An oily patch bordered by charged side chains poses a mixed problem: a binder has to cover the nonpolar surface while accommodating the polar groups around it. The target here, a DUF1934 domain-containing protein from Streptococcus sp. DD12, offered such a site, largely on β-strands, and the binder was a nanobody. All structures and changes in binding came from computation, not from experiment.

Target sequence: MNTEIDVIEEVYQGEVVEKGATLYLRYRNQENEQVVLKGSDQEWVMSRFSRPKSIMRFSVEGLTQSFFVTHQGQLPIYIQTQSLVYEKNRSQVSMSYSLYLDAEGQEELAHYDLLVSWGNF

Starting nanobody: QVQLVESGGGLVQAGGSLRLACIASGRGFEFYDFAWFRQAPGKEREFVAAIGGFDGSTYYGESVKGRFTISRDNAKNTVYLQMNRLKPEDTAVYFCAAQNVLRPGIRDERRYDFWGQGTQVTVSS

Backbone model:
């Protein structure tokens, strides 16, 4: 049985700034929303300046929580990071994570593997 | 996770109207963006319309703007596409698709994880 895995690759023009152990990446996505990624060995935060703004925190310590404002009130989403590998020498960070509707992990919304690389390509 | 079933397709004369429905099963309907895509024979799949899970924002492909209206009913777990002033070039299989609200690219078919089987719309001249 042959299983195909969908891979989405996107390339953007952006800025890279390093302050101490923290790296900052800034770019605009195809919806022209600003995206800021910042992180280090232990934690990465992706902020997407959409309406409403979304903030995803990926931590080696695991589960984090975000709230999104809707017409009906705030909706929590939980992010469980299974792996987070920051390879500064290779100018890349990779993470495996799942999105849940509940803190107990019973209502999985999605699972993703994400690789972010930067530099001149 | 979410399963999508489309209905409401059929044969209609040019200038007529149809209303498509996409019934979503599973939990978390409000955490999904929904979109309609269409594919005519021999052509690439085309973005038609989308509606956001956060604030209900709507997005339309240029060829349908002003004629089609997307809406959602969270109580019924259903997304609708009202298609007015139909033209022969609207003939296609229409697909409902869903993605969680944290995934950007609401117009990009590659970002949608869940798809219905499609419903045929045929517009005669």
């Amino acid at each position: 049985m042959n299983t195909e895995i969908d891979v989405i690759e996107e390339v953007y023009q952006g800025e890279v700034v390093e302050k101490g152990a923290t790296l900052y990446l800034r770019y605009r996505n195809q919806e022209n929303e600003q995206v800021v990624l910042k992180g280090s060995d232990q934690e990465w935060v992706m902020s997407r300046f959409s309406r409403p703004k979304s903030i995803m925190r990926f931590s080696v310590e695991g589960l984090t929580q975000s709230f999104f404002v809707t017409h009906q009130g705030q909706l929590p989403i939980y992010i469980q990071t299974q792996s987070l590998v920051y390879e500064k020498n290779r100018s890349q960070v990779s993470m495996s994570y799942s999105l849940y509707l509940d803190a107990e992990g019973q209502e999985e919304l999605a699972h993703y593997d994400l690789l972010v690389s930067w530099g001149n390509f | 996770q979410v399963q999508l079933v489309e209905s409401g397709g059929g044969l209609v004369q040019a200038g007529g109207s149809l209303r498509l429905a996409c019934i979503a099963s599973g939990r978390g309907f409000e955490f999904y963006d929904f979109a309609w895509f269409r594919q005519a024979p021999g052509k690439e799949r085309e973005f038609v319309a989308a509606i956001g899970g956060f604030d209900g924002s709507t997005y339309y492909g240029e060829s349908v703007k002003g004629r089609f209206t997307i809406s959602r009913d969270n109580a019924k777990n259903t997304v609708y596409l009202q298609m007015n002033r139909l033209k022969p070039e609207d003939t296609a299989v229409y697909f409902c698709a869903a993605q969680n609200v944290l995934r950007p690219g609401i117009r990009d078919e590659r970002r949608y994880d869940f798809w219905g089987q499609g419903t045929q719309v045929t517009v005669s001249s």

Residues were numbered sequentially along each chain, without an antibody numbering scheme. Mutations always refer to the nanobody, and each variant was compared with the parent sequence, the best design up to that point.

## F31L and R110M

With F31L in CDR1 and R110M in CDR3, the modelled interface deteriorated. F31 had rested on target L75, I77 and L101, and R110 on target I8. The variant could not be placed reliably, so the loss of an aromatic ring could not be separated from the loss of a charge.

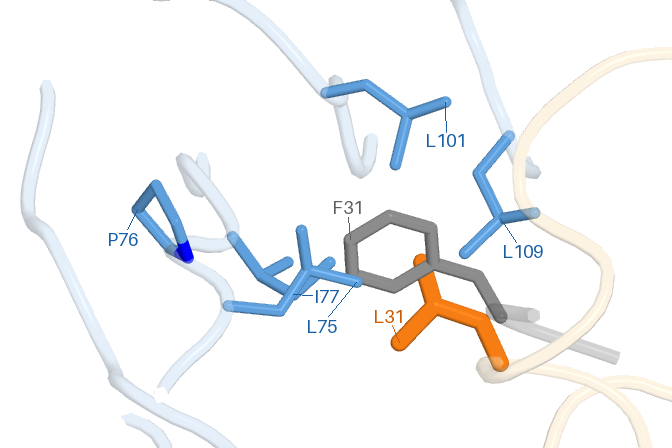
F31L near target L75, I77 and L101, with the old side chain gray, the new one orange and target residues blue. Throughout, dashed lines are the polar contacts of just the one model drawn; some don't hold up in repeat predictions, and the text doesn't count them.

## V101D and R111N

The CDR3 pair V101D and R111N was predicted to bind worse. In the parent sequence, the V101 backbone hydrogen-bonded to target R48 and R111 formed a salt bridge with target E10. No dependable pose emerged, though a new carboxylate near hydrophobic surface and the missing positive charge were both plausible costs.

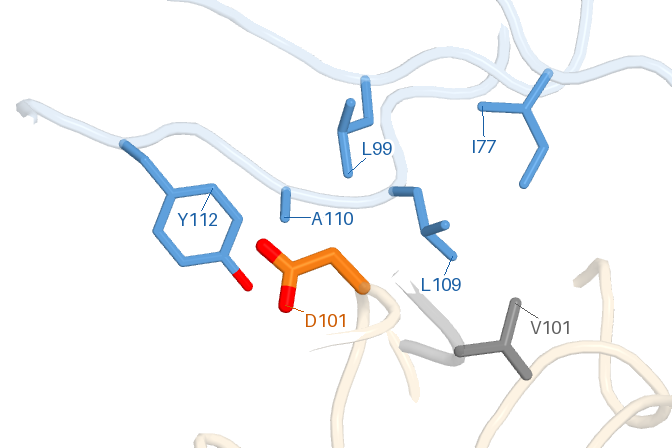
V101D near target I77, L99 and Y112, with the variant laid onto the earlier design's pose.

## F31Y

F31Y improved the modelled interface. The ring stayed against target I77 and L101, gave up L75 and gained a hydrogen bond to the backbone of target P76. The added hydroxyl probably anchored the ring, outweighing a lapse in the salt bridge between nanobody R111 and target E10. This variant became the parent sequence.

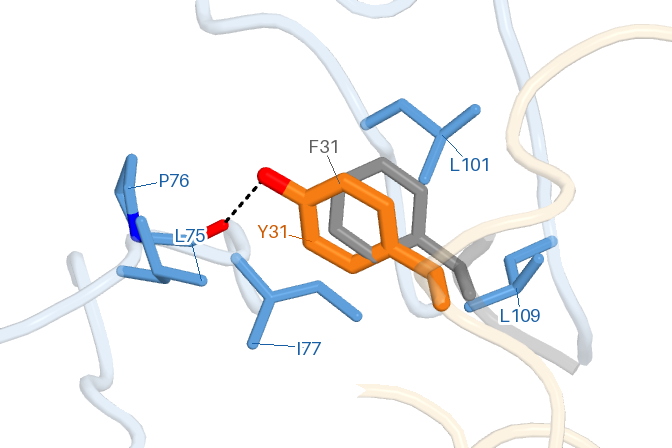
F31Y beside target L75, P76, I77 and L101.

## Y59D and R110V

Together, Y59D and R110V were predicted to diminish binding. Position 59 in CDR2 had no lasting target contact as either residue, while valine at 110 lost the arginine's contact with target I8. That cast suspicion on the shorter side chain at 110, without excluding an indirect effect of Y59D.

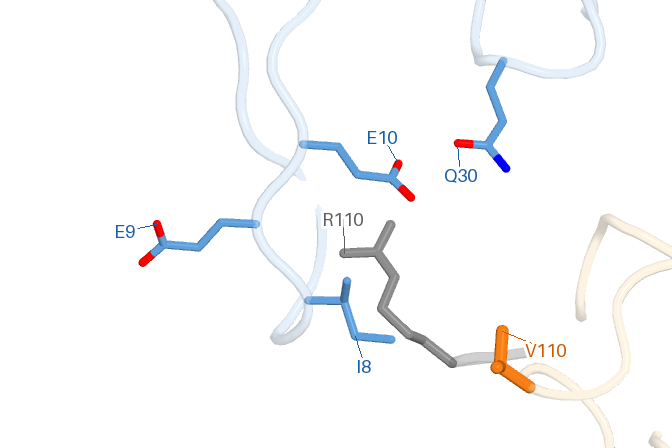
R110V near target I8 and E10.

## R27Y

R27Y in CDR1 was superior by the score. Arginine had formed a salt bridge with target E107; tyrosine lay against both E107 and L101 and hydrogen-bonded to the backbone of target E108. Nanobody Q1 also gained a backbone hydrogen bond with that E108. A ring covering the edge of the hydrophobic patch apparently offered more than an ion pair, and Y27 joined Y31 in the parent sequence.

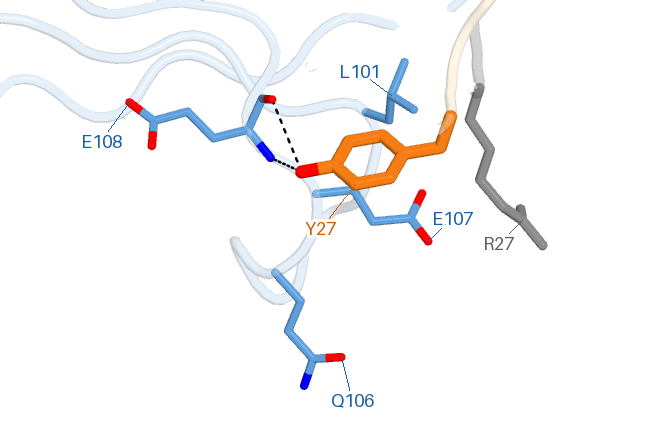
R27Y beside target L101, E107 and E108.

## Y27D and Y31F

Combining Y27D with Y31F was predicted to bind far worse, and the pose became uncertain. Both tyrosines had hydrogen-bonded to the target backbone, Y27 at E108 and Y31 at P76. The mutations removed both hydroxyls, and the aspartate may also have been repelled by target E107 and E108.

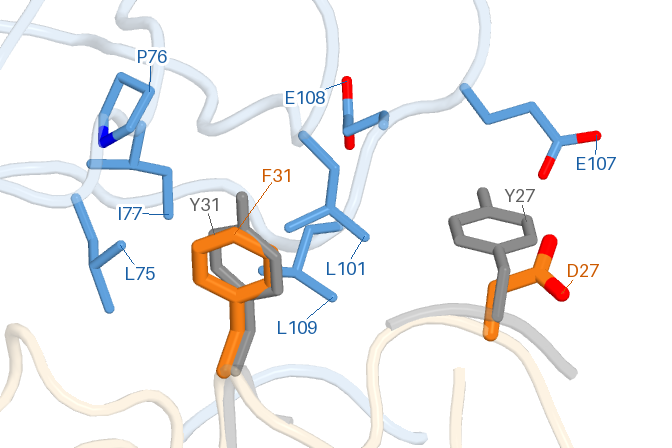
Y31F and Y27D near target P76, L101, E107 and E108.

## R110T

The modelled interface deteriorated sharply with R110T alone. In this parent sequence, R110 lay along target I8 and formed a salt bridge with target E10, whereas threonine held neither contact. Arginine's long aliphatic stem and charged tip seemed to suit this pairing of a hydrophobic and an acidic residue.

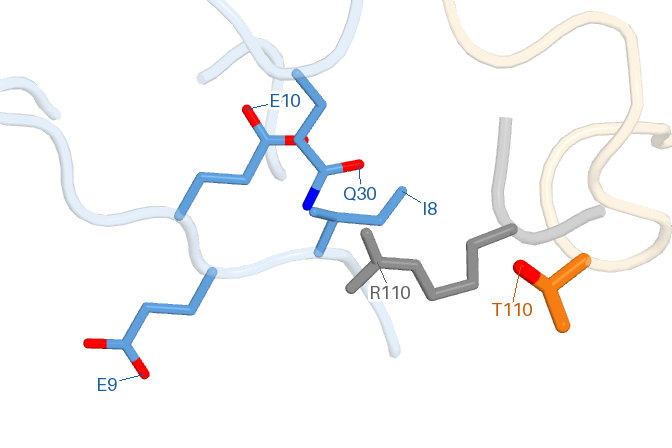
R110T near target I8 and E10.

## Y31I

Y31I was inferior by the score. Isoleucine kept the tyrosine's contacts with target L75, L101 and L109, but lost I77 and the hydrogen bond to the P76 backbone. Hydrophobicity alone appeared insufficient here, perhaps because the branched side chain lacked both reach and a polar tip.

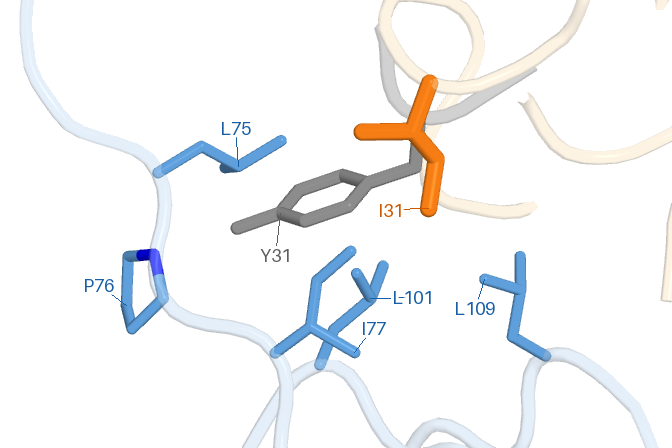
Y31I among target L75, P76, I77, L101 and L109.

## Y31F

On its own, Y31F was predicted to diminish binding. Phenylalanine retained the contacts with target L75, I77, L101 and L109, losing only the hydrogen bond to the P76 backbone. This was the cleanest evidence that the hydroxyl itself contributed.

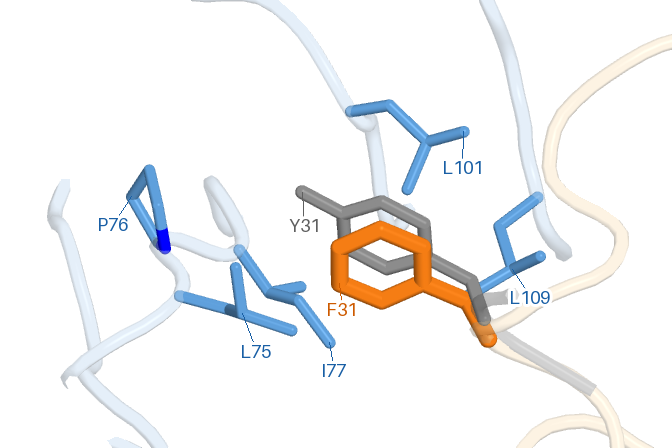
Y31F among target L75, P76, I77, L101 and L109.

## R111D

R111D was predicted to bind much worse. Like its neighbor at 110, R111 had touched target I8 and paired with target E10. The variant had no trustworthy pose, but the reversal would have set a carboxylate near E10, probably turning attraction into repulsion.

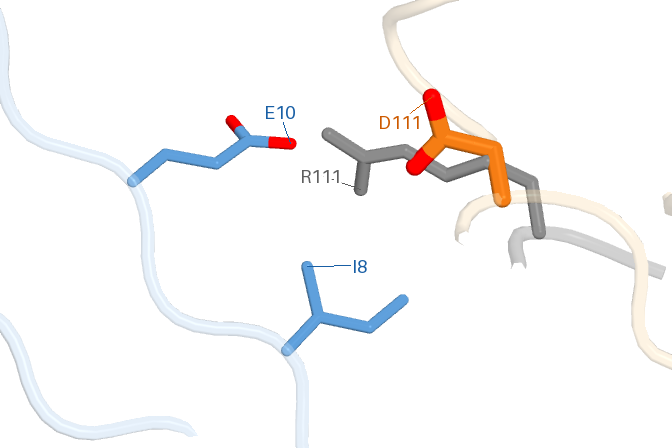
R111D near target I8 and E10.

## Y27R and L102F

The modelled interface deteriorated with Y27R and L102F. Arginine restored the salt bridge to target E107 but gave up target L101 and the E108 backbone. In CDR3, phenylalanine kept target F68, I77 and L99, traded M56 for L109 and lost the backbone hydrogen bond to target R48. Since Y27R undid an earlier gain, the larger ring at 102 was not necessarily responsible.

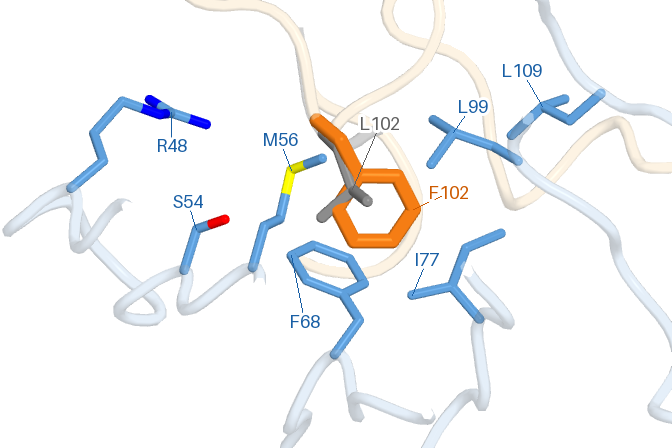
L102F near target R48, M56, F68, I77 and L99.

## R110Y

R110Y was far inferior by the score. Tyrosine only grazed target D6 and I8 and could not replace the salt bridge to E10, while nanobody Y31 and L102 both slipped off target I77. Bulk was apparently no substitute for arginine's flexible reach and charge.

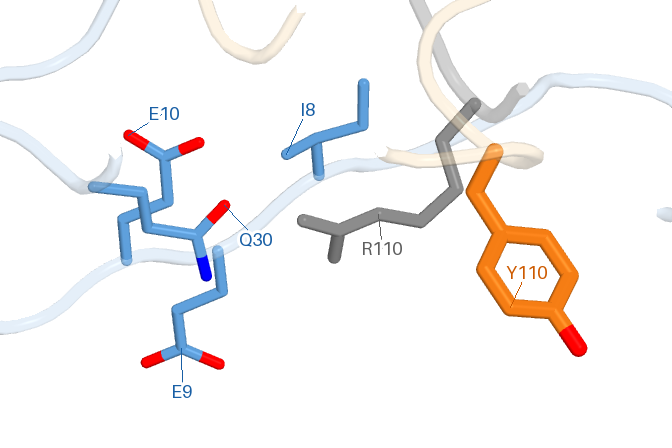
R110Y near target I8 and E10.

## D108S

D108S in CDR3 was predicted to bind worse. The aspartate had sat close to the like-charged target E10, and serine made no persistent target contact. Relieving that repulsion might have been expected to help, so the local contacts did not explain the result. Losses elsewhere, including nanobody R103's hydrogen bond to target Y112, hinted that D108 supported the loop's shape.

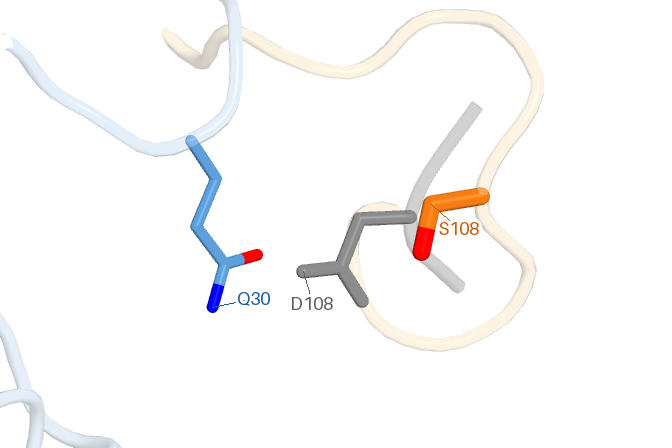
D108S near target Q30.

## R103Y

Predicted binding diminished with R103Y in CDR3. Arginine had lain against target Y112 and hydrogen-bonded to it, whereas tyrosine merely brushed target I8, R48 and Y112. Nanobody D113 also lost its bond to Y112, and R110 its salt bridge to target E10, suggesting that the disturbance spread along the loop.

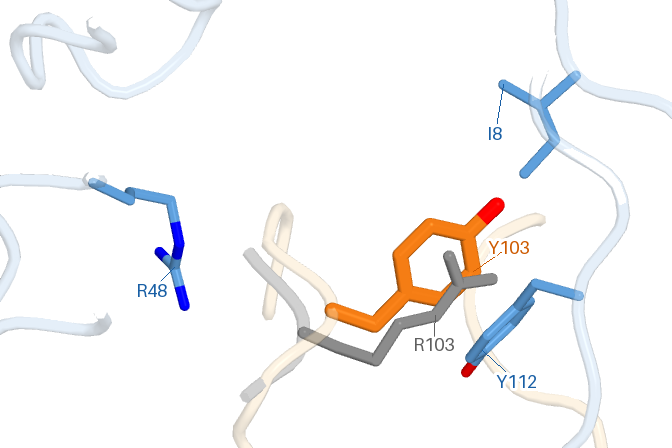
R103Y near target I8, R48 and Y112.

## F54L and L102T

F54L in CDR2 and L102T in CDR3 were together predicted to boost binding. Leucine at 54 kept target F68 and T70 and added P52. Threonine at 102 lost target I77 but retained M56, F68, L99 and the backbone hydrogen bond to R48. Smaller side chains may have let the loops settle more comfortably, though neither mutation was tested alone. Both entered the parent sequence.

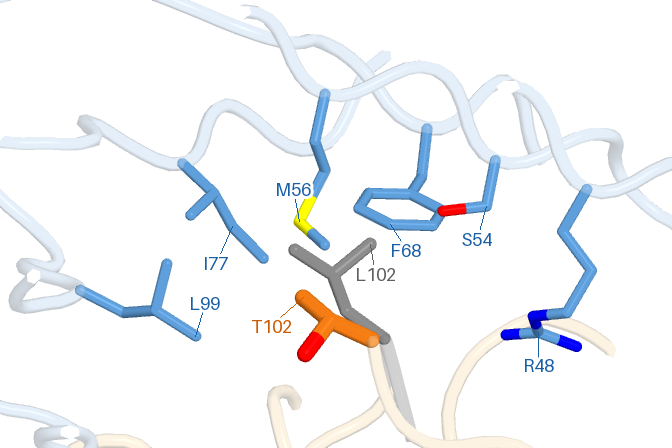
L102T near target R48, M56, F68 and L99.

## Y27R and G28L

The CDR1 pair Y27R and G28L was inferior by the score. Leucine rested on target L101, which glycine had scarcely reached, but arginine at 27 kept only a salt bridge to target E107. The hydrogen bonds from Y27 and nanobody Q1 to the target E108 backbone disappeared. The new leucine contact seemingly could not make up for the tyrosine, and replacing glycine may have carried its own cost.

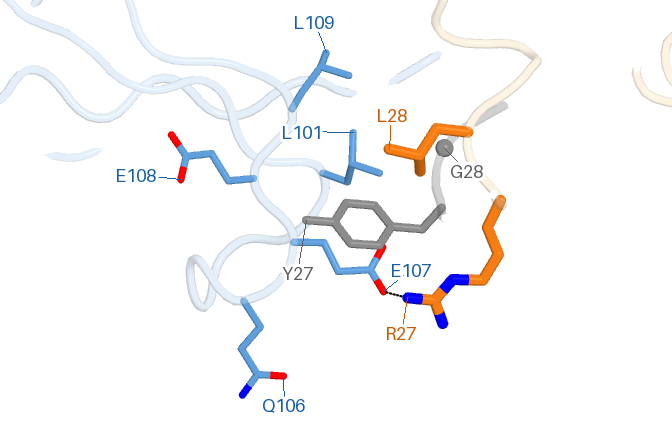
Y27R and G28L beside target L101, E107 and E108.

## G52K, L54S, N100V and R111Y

The modelled interface improved with G52K, L54S, N100V and R111Y. In CDR2, lysine hydrogen-bonded to the backbone of target R51, where glycine had made no stable contact. Serine at 54 kept target P52 and F68, left T70 and bonded through its backbone to H71.

In CDR3, valine at 100 exchanged a hydrogen bond to target Y112 for nonpolar contact with L109. Tyrosine at 111 stayed on target I8 and replaced the salt bridge to E10 with a hydrogen bond, so a positive charge was not essential there. Meanwhile, Y27 lost its bond to the target E108 backbone, and T102 left target M56 and F68. No single mutation could be credited, and all four were kept.

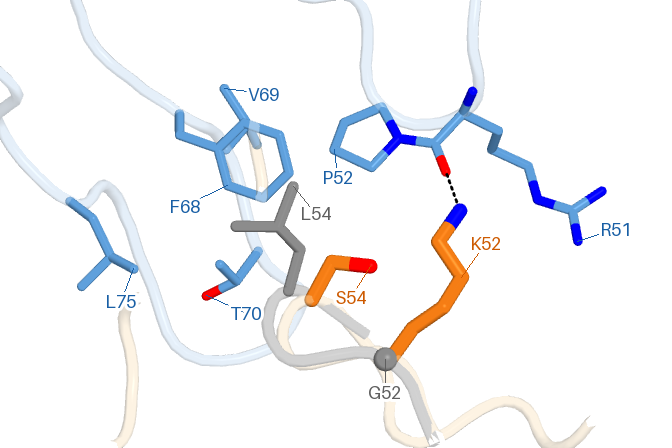
L54S and G52K near target R51, P52, F68 and T70.

## The resulting design and its site

That variant was the best overall, with a confidently modelled interface and far better predicted binding than the starting nanobody. It differed from the start by R27Y, F31Y, G52K, F54S, N100V, L102T and R111Y.

Final nanobody: QVQLVESGGGLVQAGGSLRLACIASGYGFEYYDFAWFRQAPGKEREFVAAIKGSDGSTYYGESVKGRFTISRDNAKNTVYLQMNRLKPEDTAVYFCAAQVVTRPGIRDERYYDFWGQGTQVTVSS

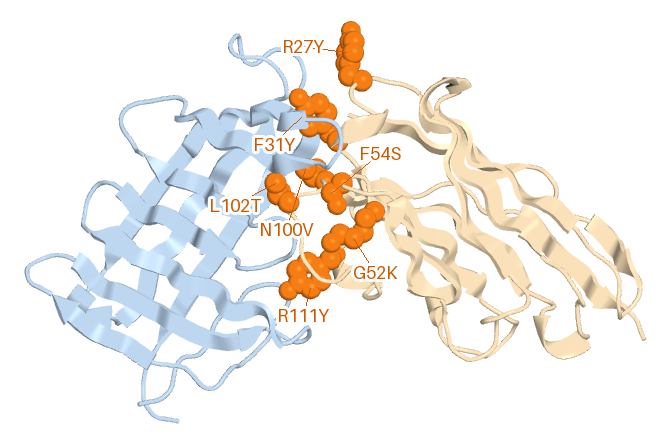
The final complex, with the target pale blue, the nanobody pale orange and side chains that differ from the start as orange spheres.

The predictions favored tyrosine at nanobody position 31, with its ring on target L75, I77, L101 and L109 and its hydroxyl within reach of the P76 backbone. At 27, they preferred tyrosine to arginine beside target E107. In CDR3 they favored arginine at 103 against target Y112, and at 110 across target I8 and E10. Position 111 accepted either arginine or tyrosine, both long enough to cover I8 and able to donate a hydrogen bond to E10.

With less certainty, because the mutations came in groups, they favored small residues at 54 and 102, valine at 100 against target L109, and lysine at 52 reaching the target R51 backbone. The changes to avoid were removing the hydroxyl at 31, replacing R103 or R110, putting an acid at 111 and probably at 27, and swapping D108 for serine merely because its charge looked misplaced.